The target was a PadR family transcriptional regulator from Cupriavidus.

Target sequence: MRSRVNHQPPYSVASDMKRQFLGLLARVYVMQFAMEVPATVAMLAEMLMDYGFQVDIGSVRPLLRALQMEGYLESVLRDGIGRVYLLTELGREELATSRTRIDELYRRLHNPVAETVAMAPATVSHT

Starting minibinder sequence: MQELKDRVVELARRIKASGDEEEKRRLRREAYATLFDLFFRAFDEGAADELREFAKEIKRRSSDGLGQHLALVADLGDAFMQ

Predicted complex (target, then binder):
Amino acid sequence: MRSRVNHQPPYSVASDMKRQFLGLLARVYVMQFAMEVPATVAMLAEMLMDYGFQVDIGSVRPLLRALQMEGYLESVLRDGIGRVYLLTELGREELATSRTRIDELYRRLHNPVAETVAMAPATVSHT
Amino acid sequence: MQELKDRVVELARRIKASGDEEEKRRLRREAYATLFDLFFRAFDEGAADELREFAKEIKRRSSDGLGQHLALVADLGDAFMQ
């Protein structure tokens, strides 16, 4: 990771932040959905589109692969359906951490505070 | 920002008026995508307070949680970018 000192003209910082924010949301939504039902890539892509993500099956597959490599998802073949993804025990622990942060922000929305401390984004531990 | 806010208001109205679940689904997809556009436009312009006030208005108008979702996205994005 480069220091911010004496950089060459930077690439768009806003574009990078938008990508990071959308990536964080997409991970949480996928894990939540896979916890509730065994899901094909098509079902997961459809769900993400329903929440306004500009995705298709081709762009969702790398996300699922990354979650599998991190140990958060596993997949099985089901007769008549195809490959379905399920949340692992490790994935449930990671999702619980992310949901706690989202629940805290949601409570702040309904409970005004005299001075707001900036809330850190959900931290994703990667190997 | 005003054109994106106007689009969200119109989409919310059409969702509420629709009796067709597939039409509602298409309209919701468009509405959520427009909310991302609105959020990023507000972020680029430093207009977080304006976005929050708009989210409160949509929350009062929406019967399907669209306003709550917008408010959550706005708050998460504001916190993420500080």

All structures and binding outcomes described here were computed predictions, not measurements.

## Candidate 1: F80->Y

With F80->Y, the binder was expected to bind much more tightly than the starting design. In binder helix 4, F80 had rested against target M17, Q20 and F21, whereas the tyrosine lay against target F21 and L24. The edit kept an aromatic ring on this largely nonpolar patch and added a hydroxyl. Because the pose also shifted, the gain may have reflected a better overall fit. This candidate became the parent sequence, the basis for further edits.

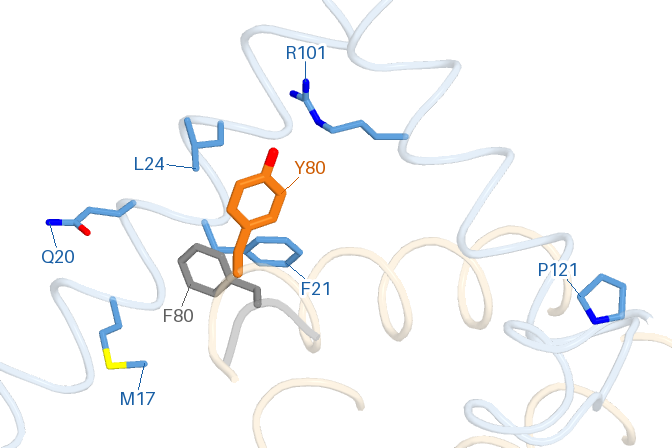
F80->Y near target M17, Q20, F21 and L24, with the old side chain in gray, the new one in orange and target residues in blue. Each close-up shows one of several predicted models, with close polar atoms joined by dashes; only those that persist from model to model count as bonds in the text.

## Candidate 2: D75->Y/D78->V/Y80->F

For D75->Y/D78->V/Y80->F, the predicted result was better binding. Neither helix 4 aspartate had made steady contact with the target. The new Y75 lay against target Y106, L109 and H110 and hydrogen-bonded to H110, while V78 remained unengaged. The restored F80 met target M17, Q20, F21 and L24.

As the pose shifted, binder F43 reached target A14, binder K59 reached target Y106 and H110, and binder F40 left target F21. The added aromatic surface at position 75 plausibly helped, although no edit was isolated. All three were carried forward.

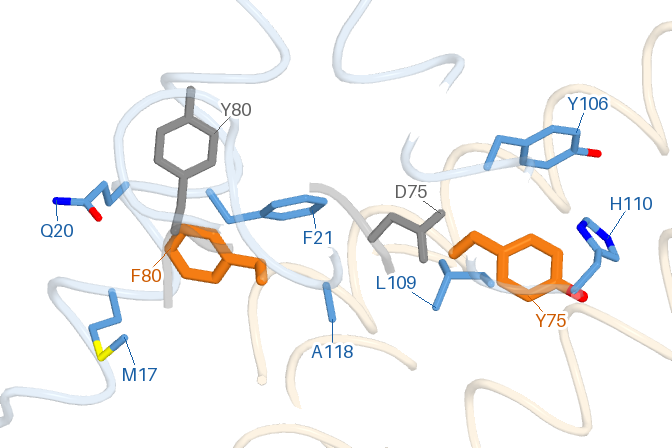
Y80->F and D75->Y, with the old binder overlaid on the new pose, near target M17, F21, Y106, L109 and H110.

## Candidate 3: K59->R/Q68->S/F80->V

K59->R/Q68->S/F80->V left a much weaker predicted binder. In the parent sequence, K59 had contacted target Y106 and H110, Q68 had only grazed Y106, and F80 had covered the patch around target F21. The candidate could not be placed reliably on the target. Replacing a broad ring with a short valine was one possible cause, but the other edits may have contributed. None was kept.

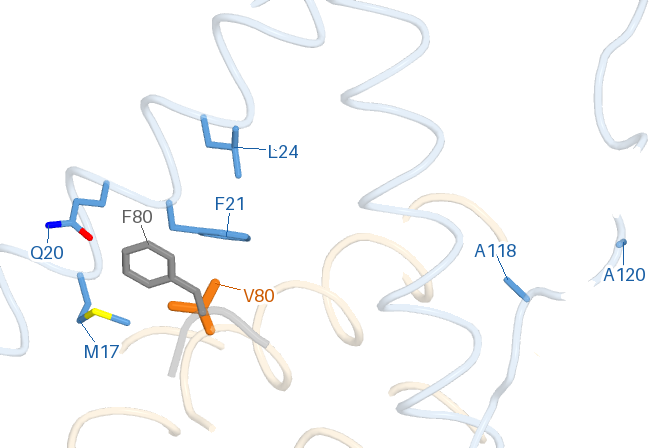
F80->V with target M17, Q20, F21 and L24.

## Candidate 4: A33->N

A33->N yielded a binder predicted to grip the target about as firmly as the parent sequence. The helix 2 alanine had made only glancing contact with target loop residues G52 and Q54. Asparagine sat against G52 and hydrogen-bonded to its backbone, and binder V78 gained contact with target L109. The new bond may only have repaid the cost of removing water from the amide. Alanine was retained.

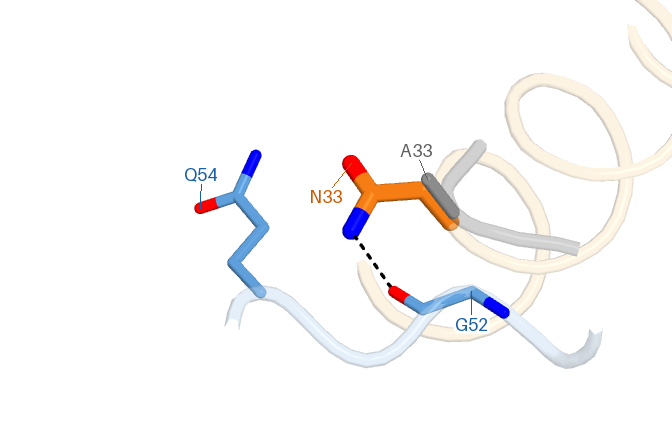
A33->N beside target G52 and Q54.

## Candidate 5: F80->M

Judged against the parent sequence, F80->M greatly diminished predicted binding. The phenylalanine had spanned target M17, Q20, F21 and L24, and with methionine no dependable bound arrangement emerged. Since methionine is also nonpolar, and tyrosine had served well here, the position appeared to need a flat, rigid ring. The edit was dropped.

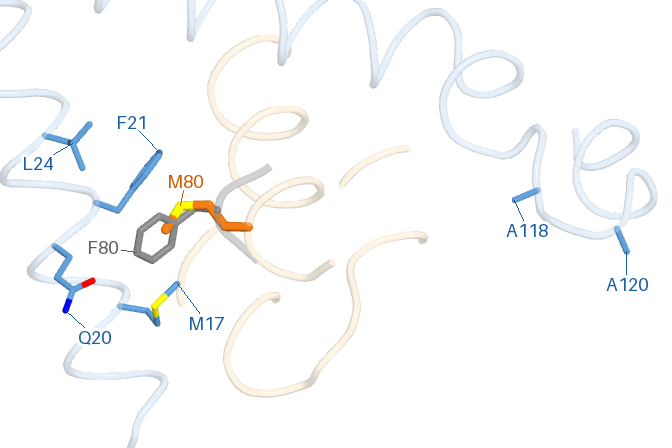
F80->M near target M17, Q20, F21 and L24.

## Candidate 6: L72->Y

In the modelled complex, L72->Y was a strongly affinity-reducing change. The helix 4 leucine had leaned on target Y106. Tyrosine kept that contact, reached target I102 and M119, and hydrogen-bonded to target D103, while binder V78 met target L109. These added contacts did not explain the loss, though the larger, more polar side chain may have fitted poorly. Leucine stayed.

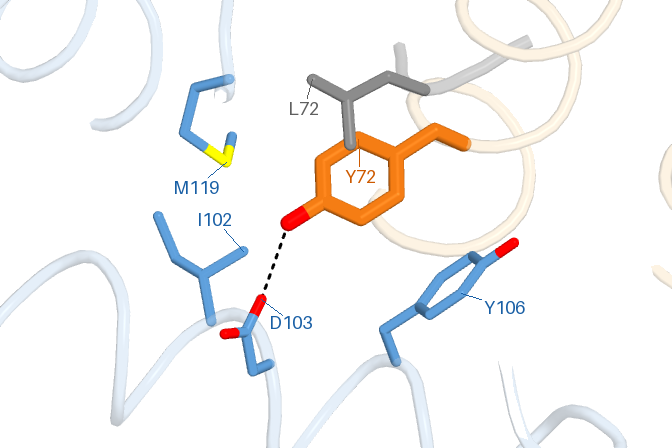
L72->Y among target I102, D103, Y106 and M119.

## Candidate 7: F43->M

With F43->M, the binder was expected to bind far less tightly. From helix 2, F43 had stretched across A14, M17 and K18 on a target helix. Methionine still touched M17 and K18 but no longer reached A14. A narrow, flexible chain probably covered this surface less effectively than the ring. The parent sequence was unchanged.

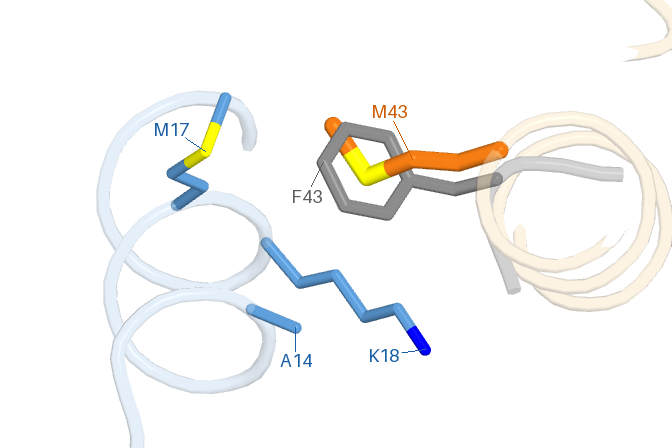
F43->M with target A14, M17 and K18.

## Candidate 8: L76->H

For L76->H, the prediction was much worse binding. The helix 4 leucine had contacted both F21 and I102, nonpolar residues far apart in the target's sequence. The histidine variant had no trustworthy placement, so its contacts could not be assessed. Its polar ring nitrogens were probably ill suited to such hydrophobic surroundings. The edit was not kept.

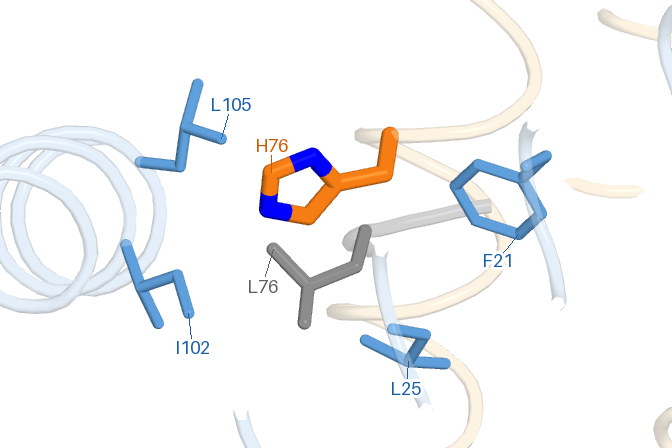
L76->H near target F21, L25, I102 and L105.

## Candidate 9: F39->V

F39->V made the design a stronger predicted binder. The helix 2 phenylalanine had touched target K18 and F21, whereas valine touched only F21. Binder F40 and F43 now reached target F21 as well, and binder V78 met target L109, although binder F80 lost target M17. The smaller side chain may have let neighbouring rings settle around F21. This candidate became the parent sequence.

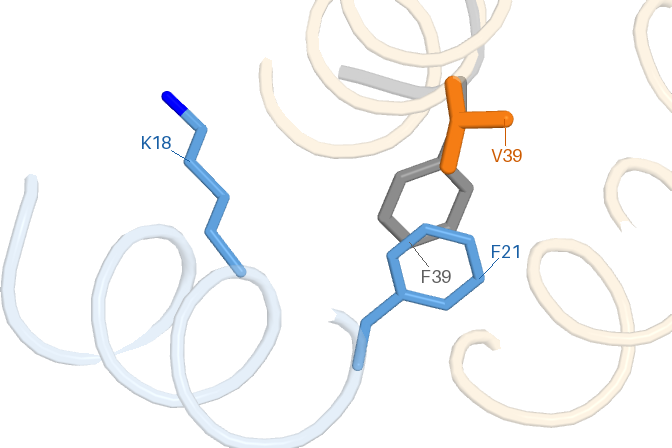
F39->V beside target K18 and F21.

## Candidate 10: K5->M/F40->R/L72->A

K5->M/F40->R/L72->A yielded a binder predicted to hold the target far less firmly. Position 5, in helix 1, made no lasting target contact before or after. F40 had covered target K18, F21 and L22, but arginine retained only K18, bringing like charges together. A72 kept target Y106 and lost I102.

The salt bridge from binder D44 to target K18 also disappeared, as did the contact between binder F36 and target F21. Repulsion and reduced nonpolar packing were both plausible causes, but their effects could not be separated. All three edits were discarded.

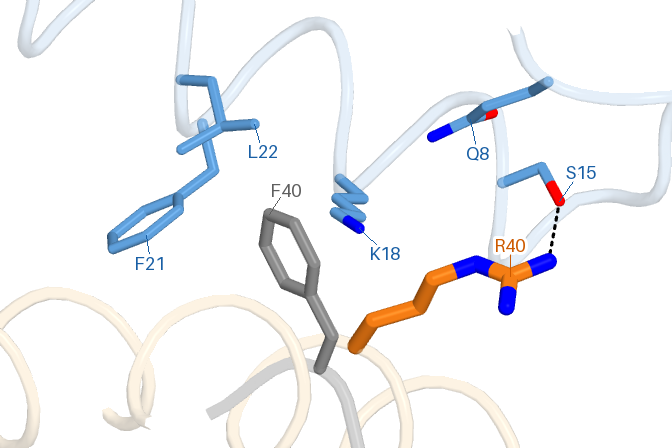
F40->R near target K18, F21 and L22.

## Candidate 11: A79->Y

Relative to the parent sequence, A79->Y conferred essentially no change in computed binding. Both side chains rested on target L105 from helix 4. Binder Q68 gained a hydrogen bond to target Y106, while binder V78 lost target L109. The site seemed to have room for a ring without offering it a new partner, and alanine was kept.

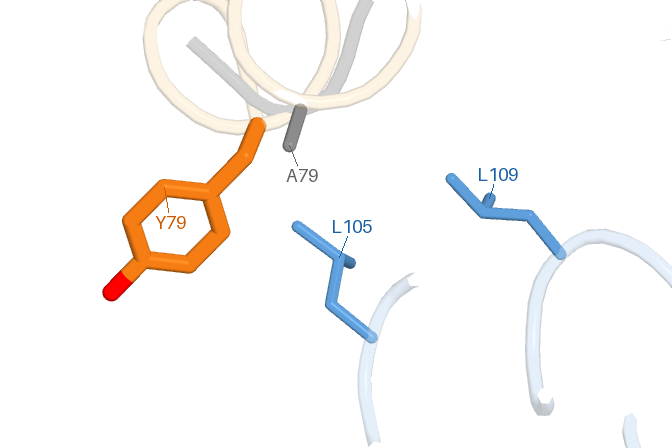
A79->Y with target L105 and L109.

## Candidate 12: F36->D

F36->D was predicted to reduce affinity sharply. In helix 2, F36 had nestled among target helix residues F21, L22 and L25 and loop residues G52 and F53. No reliable complex was obtained with aspartate. The edit probably both emptied this hydrophobic site and introduced a charge that was costly to bury. Phenylalanine was retained.

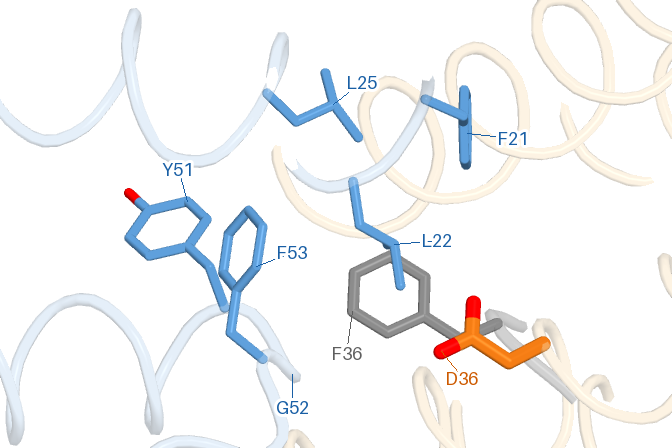
F36->D among target F21, L22, L25, G52 and F53.

## Candidate 13: Y32->I

With Y32->I, much looser binding was expected. The helix 2 tyrosine had lain against target Y51, and isoleucine touched both Y51 and G52. Binder V73 gained target F21, but binder R29 lost its salt bridge to target E46 and binder L72 lost target Y106. The pairing of aromatic rings may have helped position the wider interface. The edit was not carried forward.

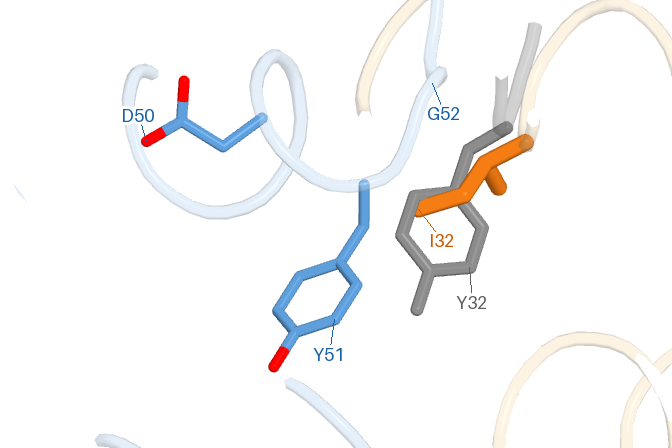
Y32->I beside target D50, Y51 and G52.

## Candidate 14: F43->K

For F43->K, the computed outcome was far worse binding. In the current parent sequence, F43 had contacted target M17, K18 and F21, of which lysine kept only M17. Binder V39 also lost target F21, and binder D44 lost its salt bridge to target K18. A positive charge near K18 may have hurt, but the earlier methionine result suggested that losing the ring was costly in itself. F43 stayed.

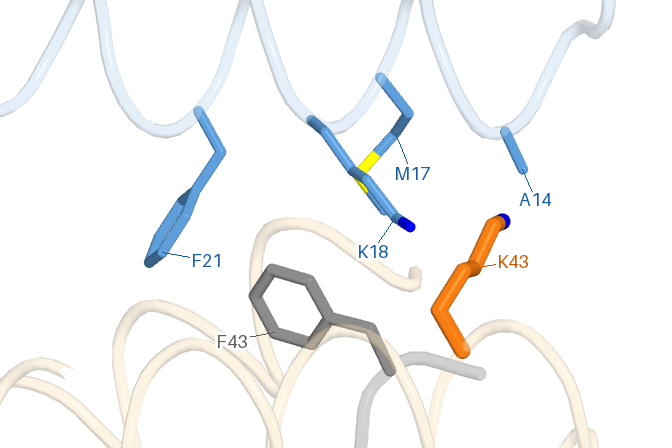
F43->K near target A14, M17, K18 and F21.

## Candidate 15: R28->H

R28->H left the design an about equally good binder in the prediction. The helix 2 arginine had only brushed target D50. Histidine hydrogen-bonded to the backbone of D50 and rested against target Y51. As at binder position 33, an extra backbone hydrogen bond in this region appeared to add little. The parent sequence stood.

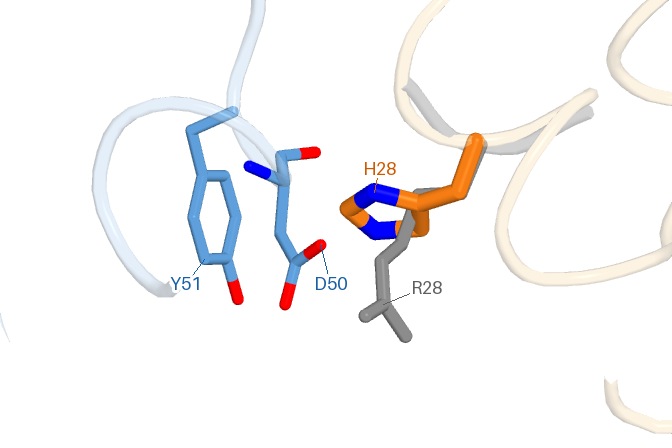
R28->H with target D50 and Y51.

## Candidate 16: Y32->M/L72->H/Y75->W

Y32->M/L72->H/Y75->W gave a binder with a much weaker predicted grip than the parent sequence. M32 preserved the contact with target Y51, H72 kept target I102 but lost Y106, and W75 added target L105 to the existing contacts with Y106 and L109. Binder R29 lost its salt bridge to target E46, and binder V78 and A79 parted from target L109 and L105, respectively.

The same salt bridge had vanished with Y32->I, consistent with a positioning role for that tyrosine. Polarity at position 72 or bulk at 75 could also have contributed. None of the edits was kept.

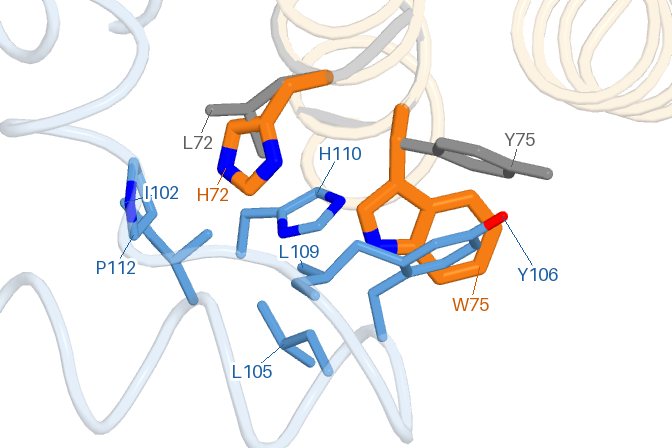
Y75->W and L72->H, with the old binder overlaid on the new pose, near target I102, L105, Y106 and L109.

## The best design and the target's preferences

Candidate 9 was the best overall, with far better predicted binding than the starting design and a confidently modelled interface. Its net edits were F39->V/D75->Y/D78->V.

Final sequence: MQELKDRVVELARRIKASGDEEEKRRLRREAYATLFDLVFRAFDEGAADELREFAKEIKRRSSDGLGQHLALVAYLGVAFMQ

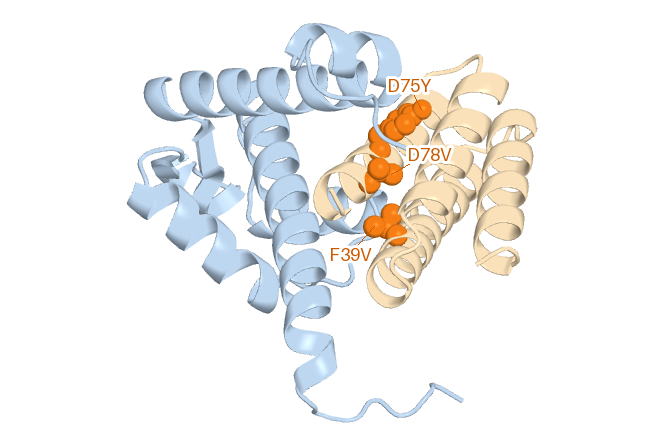
The whole final complex, with the target in pale blue, the binder in pale orange and side chains differing from the start as orange spheres.

The predictions favored a hydrophobic face on binder helices 2 and 4, centered on target F21. It relied on aromatic rings at binder positions 36, 43 and 80 and leucine at 76, with F40 alongside and the smaller valine preferred at 39. Tyrosine outperformed phenylalanine at 80 in the starting design but was not tested with the final edits.

Around this core, the favored design set binder Y32 against target Y51, binder H69 against target Y29 and Y51, and binder K59, L72, Y75, V78 and A79 along the target stretch from I102 to H110. Its charges were complementary, with binder R25 and R29 paired to target E46 and D50, and binder D44 to target K18.

Extra hydrogen bonds from binder positions 28 and 33, or a ring at 79, brought no clear predicted benefit. The predictions favored avoiding polar or charged side chains in the hydrophobic core, positive charge beside target K18, tyrosine in place of binder L72, and the loss of the binder's rings at 32, 36, 43 and 80.